Designing a minibinder against a PTS EIIA type-4 domain-containing protein

The target was a PTS EIIA type-4 domain-containing protein from Erysipelotrichales, possibly a single domain of it: MRRLVIASHERMAEGVKNTLDFITNSSFSVYAVNAYTTQIPLENQLQSVFEEFETEDEIVILTDMLTGSVNQACIPYRNDHVFLMTGFNIPAALEILLYPQDKKLSEKELLRIVETARAQLQLVVSTEELEDE

The starting design was an 83-residue minibinder: MREEFESDEERERFLRFFRANLRRILEAMGLSGLTPEALRYIERNDPGLFELIAQIFFRQMGKLGDSEYDRELKAEMREYLSQ

Co-folded model of the target and the binder:
Amino acid sequence: MRRLVIASHERMAEGVKNTLDFITNSSFSVYAVNAYTTQIPLENQLQSVFEEFETEDEIVILTDMLTGSVNQACIPYRNDHVFLMTGFNIPAALEILLYPQDKKLSEKELLRIVETARAQLQLVVSTEELEDE
Amino acid sequence: MREEFESDEERERFLRFFRANLRRILEAMGLSGLTPEALRYIERNDPGLFELIAQIFFRQMGKLGDSEYDRELKAEMREYLSQ
Repeated sequence: MRRLVIASHERMAEGVKNTLDFITNSSFSVYAVNAYTTQIPLENQLQSVFEEFETEDEIVILTDMLTGSVNQACIPYRNDHVFLMTGFNIPAALEILLYPQDKKLSEKELLRIVETARAQLQLVVSTEELEDE
Repeated sequence: MREEFESDEERERFLRFFRANLRRILEAMGLSGLTPEALRYIERNDPGLFELIAQIFFRQMGKLGDSEYDRELKAEMREYLSQ
């Protein structure tokens, strides 16, 4: 089974999970890890989430930012079927969830998803300003 | 499969194909938990989000396997896009 684990400082992860569940009609296995919101250490929160998974599961971990404790805590979980992507946006998360379920995710495919997701991070500019050039 | 549409015409042709084949595409992707009704709700209320989802499926169509079902769906899509 494909599972998405979203880990963030504070409740950003919960908000992203709620957004994805809304868009996808709660059709997918999405977990939120909200670091620094309780007395439970981040490492224990992650362990509790991963204890629910089967060894054959495909796992993609999405962290809020490249640097910091959240991403660092996720690095040891990486293996041949657990992937870590950082600095994500909603289009990246959607494309992972909507990737054909009978196909295995790969580092190559996830790198392609990163590239298409990067195109969605833009400063919105006026088309009238573009025409003046 | 290309990652982006070549023109507004191609985009609109794919959107028509996508709308007409929601269940088939979802079944081919193994996504039958996500229903055509849910996607139609998004289309009615947020057509921009629907287009993002459609663009994702456009890219994913090339990742379908070699089953007869997958090959037929891909061939129909390509014929539809060619006018």

The site spanned two parts of the target. One comprised helical F22, I23 and T24 and the loop residues N25, S27 and F28. The other ran from a largely hydrophobic helical face, with P91, L94, E95 and L98, into the loop at Y99, P100 and Q101, with E109, R112 and T116 nearby. The binder met this surface with the end of its first helix, the following loop, and its second and third helices. The structures were all computed, so every effect on binding is a prediction rather than a measurement. Each mutant was built on the best design so far, the current lead, and compared with it.

E3D left predicted binding about the same. Binder position 3, in the N-terminal loop, only grazed the target's R112 and T116 with either acidic side chain. The starting design remained the current lead.

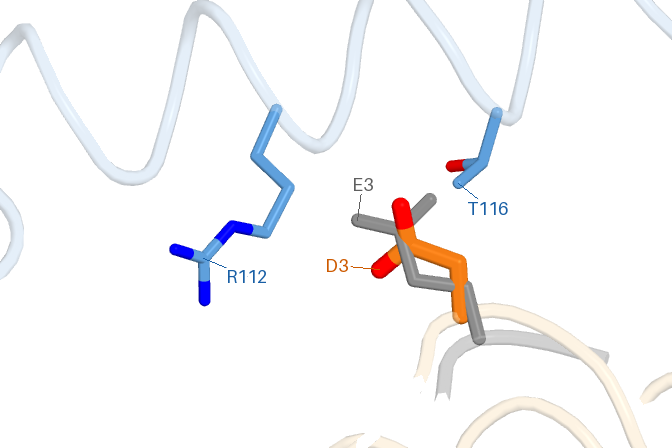
E3D beside target R112 and T116, with the old side chain in gray, the new one in orange and target residues in blue. These views use one predicted model apiece and draw its polar contacts as dashes; the discussion ignores those that don't recur across predictions.

D8R/A38H was a better predicted binder. Position 8, in the first helix, had no lasting contact before or after. In the second helix, A38 had simply rested against target N25, whereas H38 also hydrogen-bonded to the backbone of target F22 and I23. Binder Y41 settled against F22, although binder G33 and L34 lost their backbone bonds to target S27. Histidine can reach backbone groups that alanine cannot, making it the likelier contributor, but it was not tested alone. Both mutations were kept.

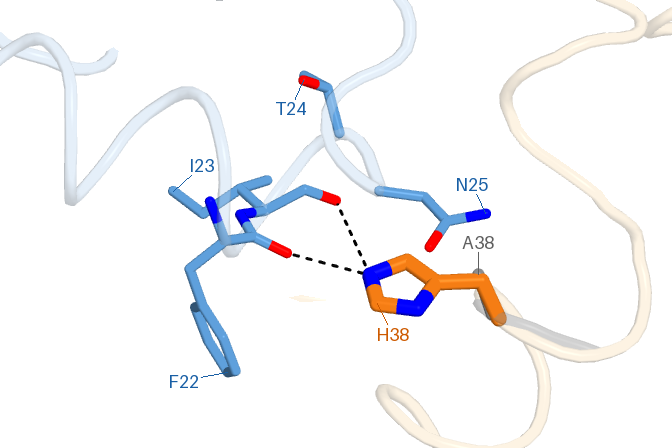
A38H with target F22, I23, T24 and N25.

With M29F alone, the design became a better predicted binder. At the end of the binder's first helix, both residues lay against target P100 and made a backbone-to-backbone hydrogen bond with Q101. Binder K63 and L64 now contacted P100 as well. Aromatic rings stack well on proline, and phenylalanine may have helped gather these side chains around it. F29 joined the current lead.

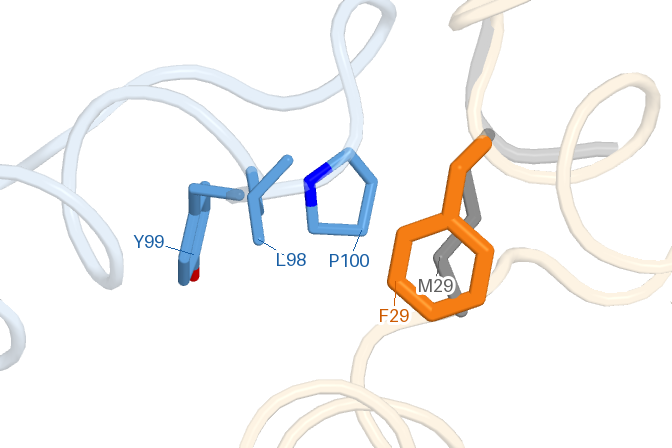
M29F with target L98, Y99 and P100.

L49F/L52F/I53W/L64R was a much poorer predicted binder. The aromatics in the third helix touched more of the target: F49 added L94 to its I23 contact, F52 engaged P91, L94 and Q120, and W53 met T24, L94 and L98. However, R64 gave up the leucine's contact with target P100, and binder H38 and Y41 lost their hold on target F22. The extra bulk may have unsettled the fit. The mutant was dropped.

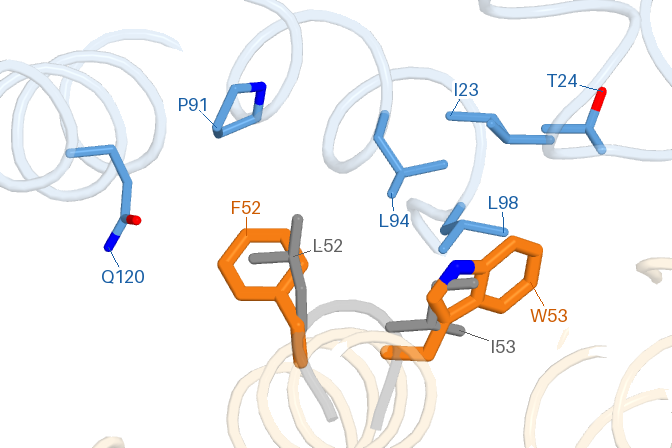
I53W and L52F among target I23, T24, P91, L94, L98 and Q120.

F29Y/L34V/R59E/K63R also gave a far poorer predicted binder and was set aside. Y29 retained the phenylalanine's contacts, V34 traded target T24 for F28 and backbone bonds to N25 and S27, and R63 preserved the salt bridge to target E109. The most evident problem lay in the third helix, where R59 had paired with target E95 and touched T116. E59 lost both and put a negative charge beside E95. Repulsion was a plausible cause, though the other mutations may have contributed.

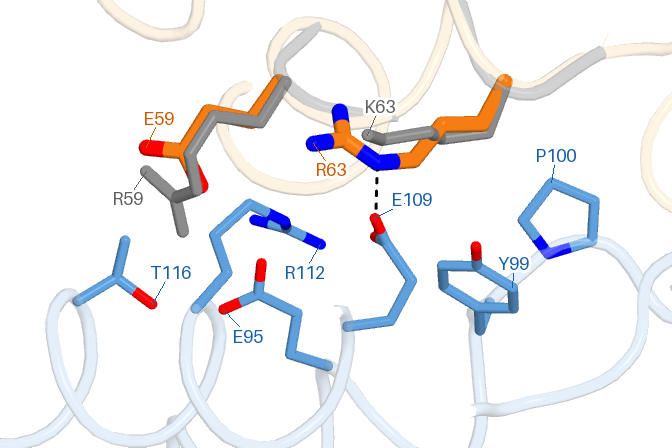
K63R and R59E near target E95, Y99, P100, E109, R112 and T116.

G33S/L34I produced a better predicted binder. In the loop after the binder's first helix, G33 had made a backbone hydrogen bond to target N25. S33 kept it and bonded to target S27 through both backbone and side chain. I34 retained the leucine's contact with target T24 and added backbone bonds to N25 and S27. Together they seem to have fastened one loop along the other, and both entered the current lead.

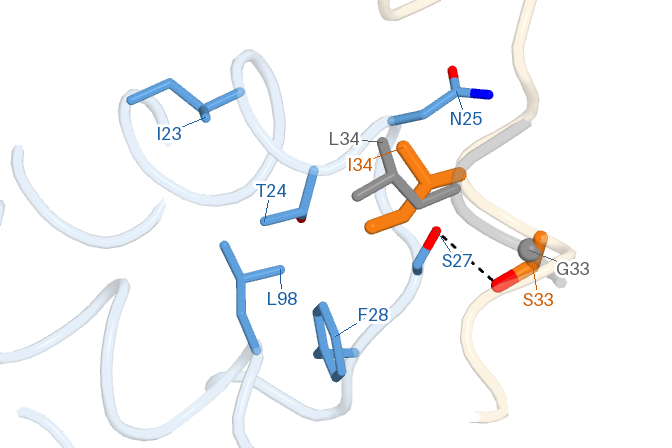
L34I and G33S alongside target T24, N25, S27 and F28.

E3K/Q60R was a markedly poorer predicted binder. K3 lost a faint contact with target T116. In the third helix, Q60 had hydrogen-bonded to the backbone of target E95 and leaned on Y99 and P100, and R60 formed a salt bridge with E95 while still touching both. Yet binder K63 came away from Y99 and P100, and L64 from P100. The long arginine may have displaced its neighbours, costing more than the salt bridge returned. Neither mutation was kept.

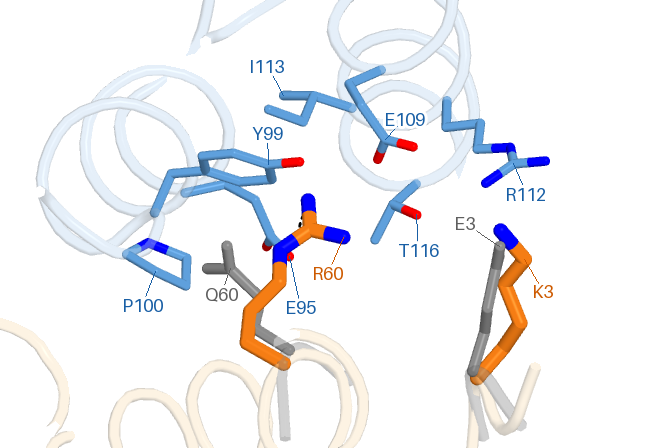
Q60R and E3K with target E95, Y99, P100, R112 and T116.

R8E/H38Q made a poorer predicted binder. R8 had brushed the target's terminal D132 and E133, while E8 made no lasting contact. Q38 still touched target N25 and bonded to the F22 backbone, but lacked histidine's bond to I23, and binder I34 lost its bond to N25. Either the thinner hydrogen bonding or the charge reversal near an acidic tail could have mattered. The current lead kept R8 and H38.

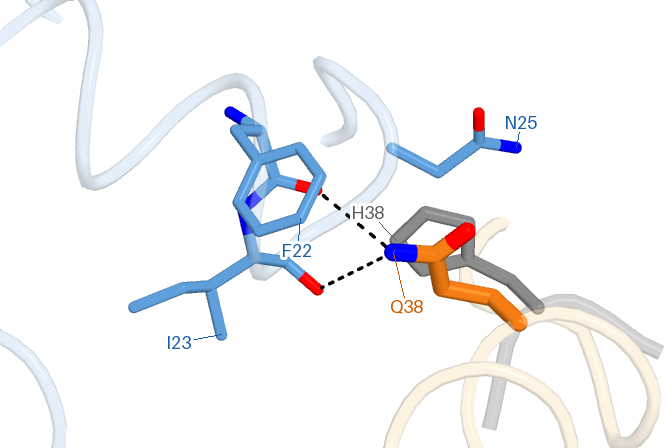
H38Q with target F22, I23 and N25.

M1K/E3L was neither a better nor a poorer predicted binder. Position 1 stayed clear of the target, and leucine at position 3 skimmed target T116 as glutamate had. This end of the binder appeared to contribute little, and the current lead stood.

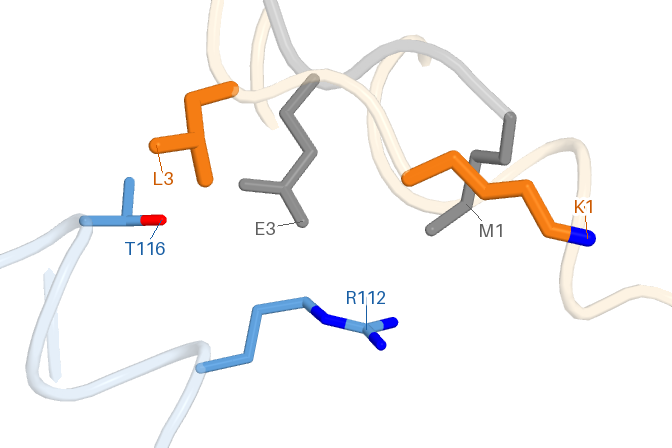
E3L and M1K with target R112 and T116.

F29I/G30P resulted in a far poorer predicted binder. It could not be placed reliably on the target, so there were no new contacts to interpret. The mutations removed the ring beside target P100 and replaced a flexible loop glycine, close to target Q101, with rigid proline. Either might have distorted the turn out of the first helix, and both were discarded.

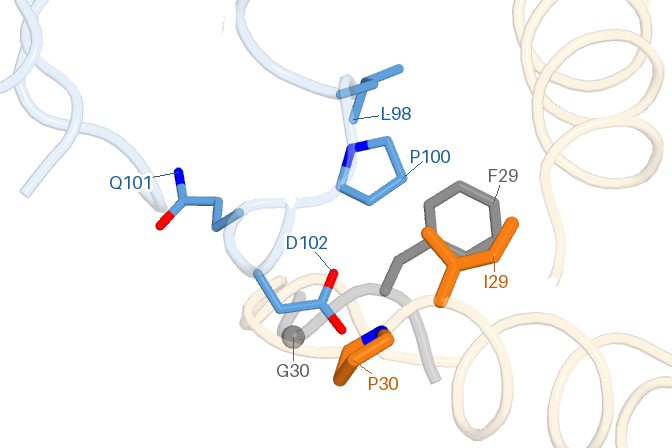
F29I and G30P near target L98, P100, Q101 and D102.

M1Q/F29V, too, was a much poorer predicted binder and went no further. Position 1 again made no lasting contact. V29 still touched target P100 and bonded to Q101, but binder K63 and L64 lost the P100 contacts that had arrived with phenylalanine, and Q60 lost its bond to target E95. A short, branched side chain probably could not support this cluster.

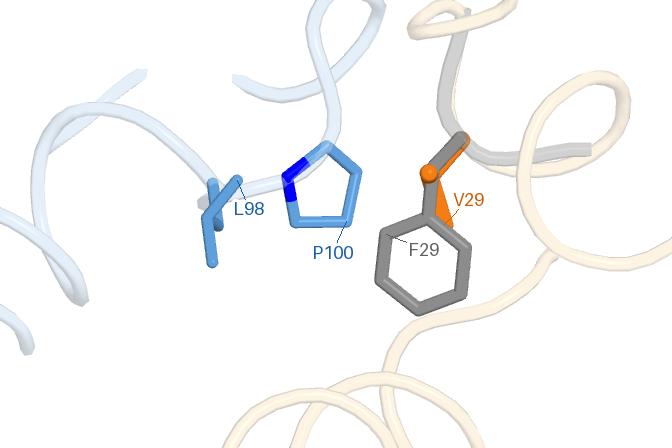
F29V with target L98 and P100.

M1Q/L52E/I56E/K63E was a far poorer predicted binder, and its position on the target was uncertain. In the current lead, L52 lay near target L94, I56 sat against L94, E95 and L98, and K63 paired with E109. Glutamates there would bring negative charge to a hydrophobic patch and to acidic neighbours, a likely mismatch, although no single mutation could be blamed. None was retained.

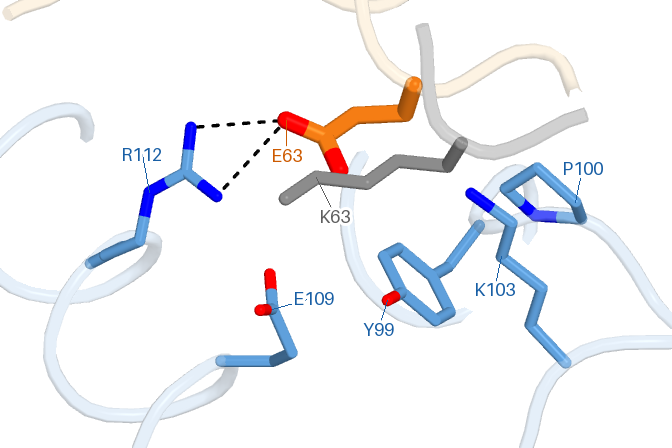
K63E near target Y99, P100, K103, E109 and R112.

For I56L/K63S, the outcome was again a much poorer predicted binder. L56 touched the same target residues as isoleucine: L94, E95 and L98. S63 stayed against target Y99 and P100 but, being short and neutral, lost the salt bridge to E109. That loss was the more visible explanation, though leucine's different shape could also have hurt. The current lead was unchanged.

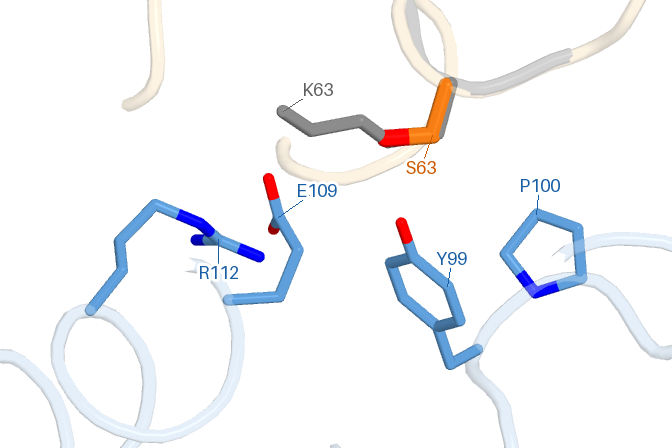
K63S with target Y99, P100, E109 and R112.

E3D/T35D proved a far poorer predicted binder and was dropped. D3 lay more closely against target T116, and D35, like the threonine, only brushed target N25. Just beside it, however, binder S33 and I34 lost their backbone bonds to N25, and the S33 side chain let go of target S27. Since E3D alone had been neutral in the starting design, T35D was the likelier cause, perhaps by reshaping the loop.

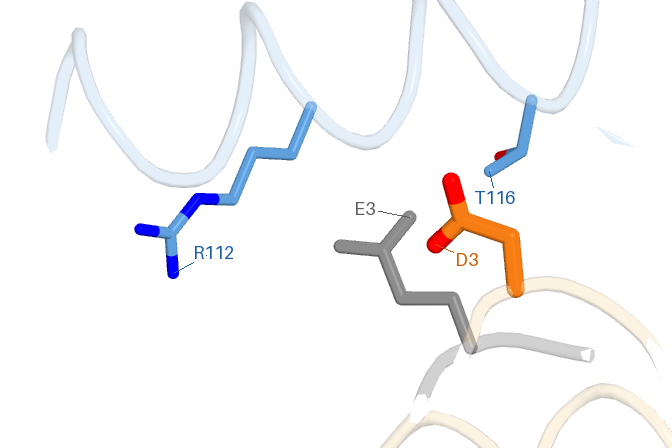
E3D with target R112 and T116.

L22A/R23A/Q60N/K63R was a better predicted binder. Positions 22 and 23, in the binder's first helix, had no lasting target contact before or after. The shorter N60 gave up glutamine's contacts with target Y99 and P100 and hydrogen-bonded to E95 and R112. R63 kept the E109 salt bridge and lay against Y99, E109 and R112, leaving P100. This polar network may have outweighed the closeness of binder R59 and R63 to the positive R112. K63R had also appeared in a much poorer predicted binder, so credit belonged to the combination, which became the current lead.

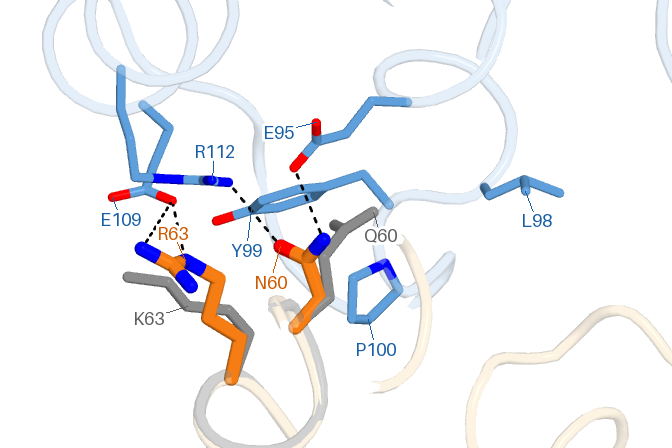
K63R and Q60N with target E95, Y99, P100, E109 and R112.

F5Y/E9A made little difference to predicted binding. Binder position 5, in the N-terminal loop, and position 9, in the first helix, stayed away from the target with either side chain. The mutations were not carried forward.

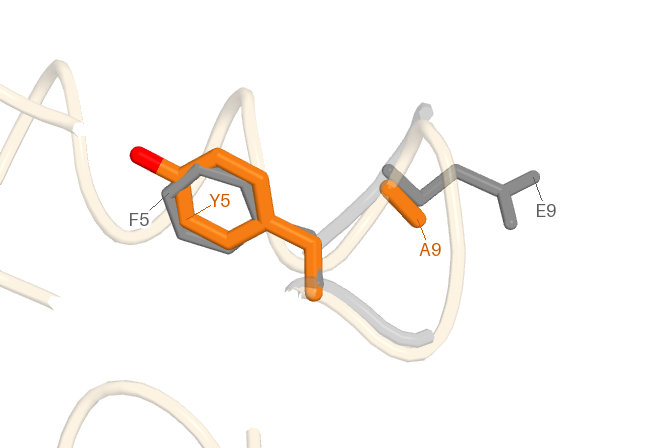
F5Y and E9A, with no target residue close enough to be drawn.

F29E/L31A/I34W/N60I gave a much poorer predicted binder and was not adopted. E29 kept the phenylalanine's contacts, reached target L98 and added a hydrogen bond to Q101. W34 spread over target I23, T24 and L98 but lost the backbone bond to N25. A31 retained only target F28, where leucine had also reached L98 and Q101, and I60 exchanged the bonds to target E95 and R112 for contact with P100. The new contacts apparently failed to compensate for these losses.

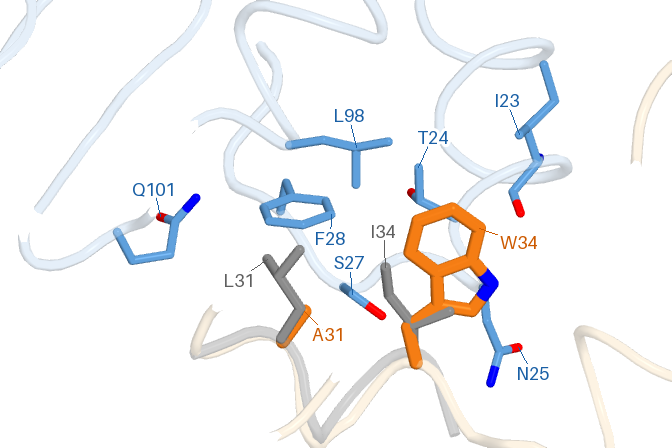
I34W and L31A among target I23, T24, N25, S27, F28, L98 and Q101.

The best design overall carried D8R/L22A/R23A/M29F/G33S/L34I/A38H/Q60N/K63R. It was a far better predicted binder than the start, with a confidently modelled interface: MREEFESREERERFLRFFRANAARILEAFGLSSITPEHLRYIERNDPGLFELIAQIFFRNMGRLGDSEYDRELKAEMREYLSQ

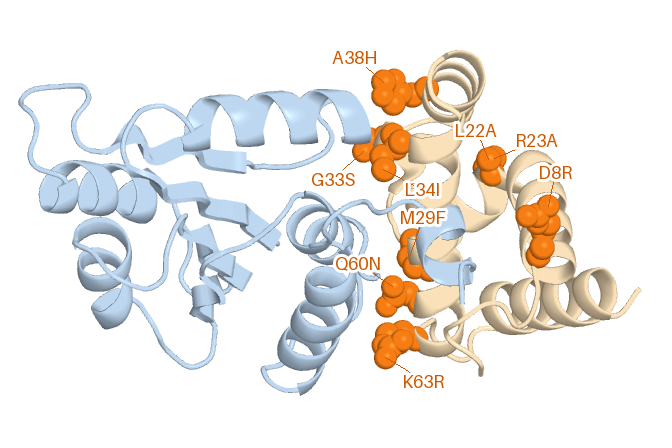
The final complex, with the target in pale blue, the binder in pale orange and side chains that differ from the start as orange spheres.

For this target, the predictions favored a hydrophobic centre of moderate bulk. Binder I42, L49 and I53 covered target I23, while I56, F57 and L31 gathered around L98. They also favored phenylalanine at binder position 29 against target P100, with L64 alongside. That was the only improvement traced to a single mutation, so the other preferences were inferred from combinations.

On one flank, the favored arrangement was a binder loop with S33 and I34 hydrogen-bonding to target N25 and S27, and H38 reaching the backbone of F22 and I23, with Y41 against F22. On the other, it was arginine at binder position 59 for target E95, a short polar residue such as asparagine at 60, and lysine or arginine at 63 for E109.

The predictions argued against acidic residues at binder positions 35, 52, 56, 59 and 63, small or branched residues at 29, proline at 30, arginine at 60, and crowding the third helix with aromatics. Binder positions 1, 3, 5 and 9 seemed to offer little. Added contacts often came with poorer predicted binding when existing ones were lost, so the models favored mutations that left the wider interface intact.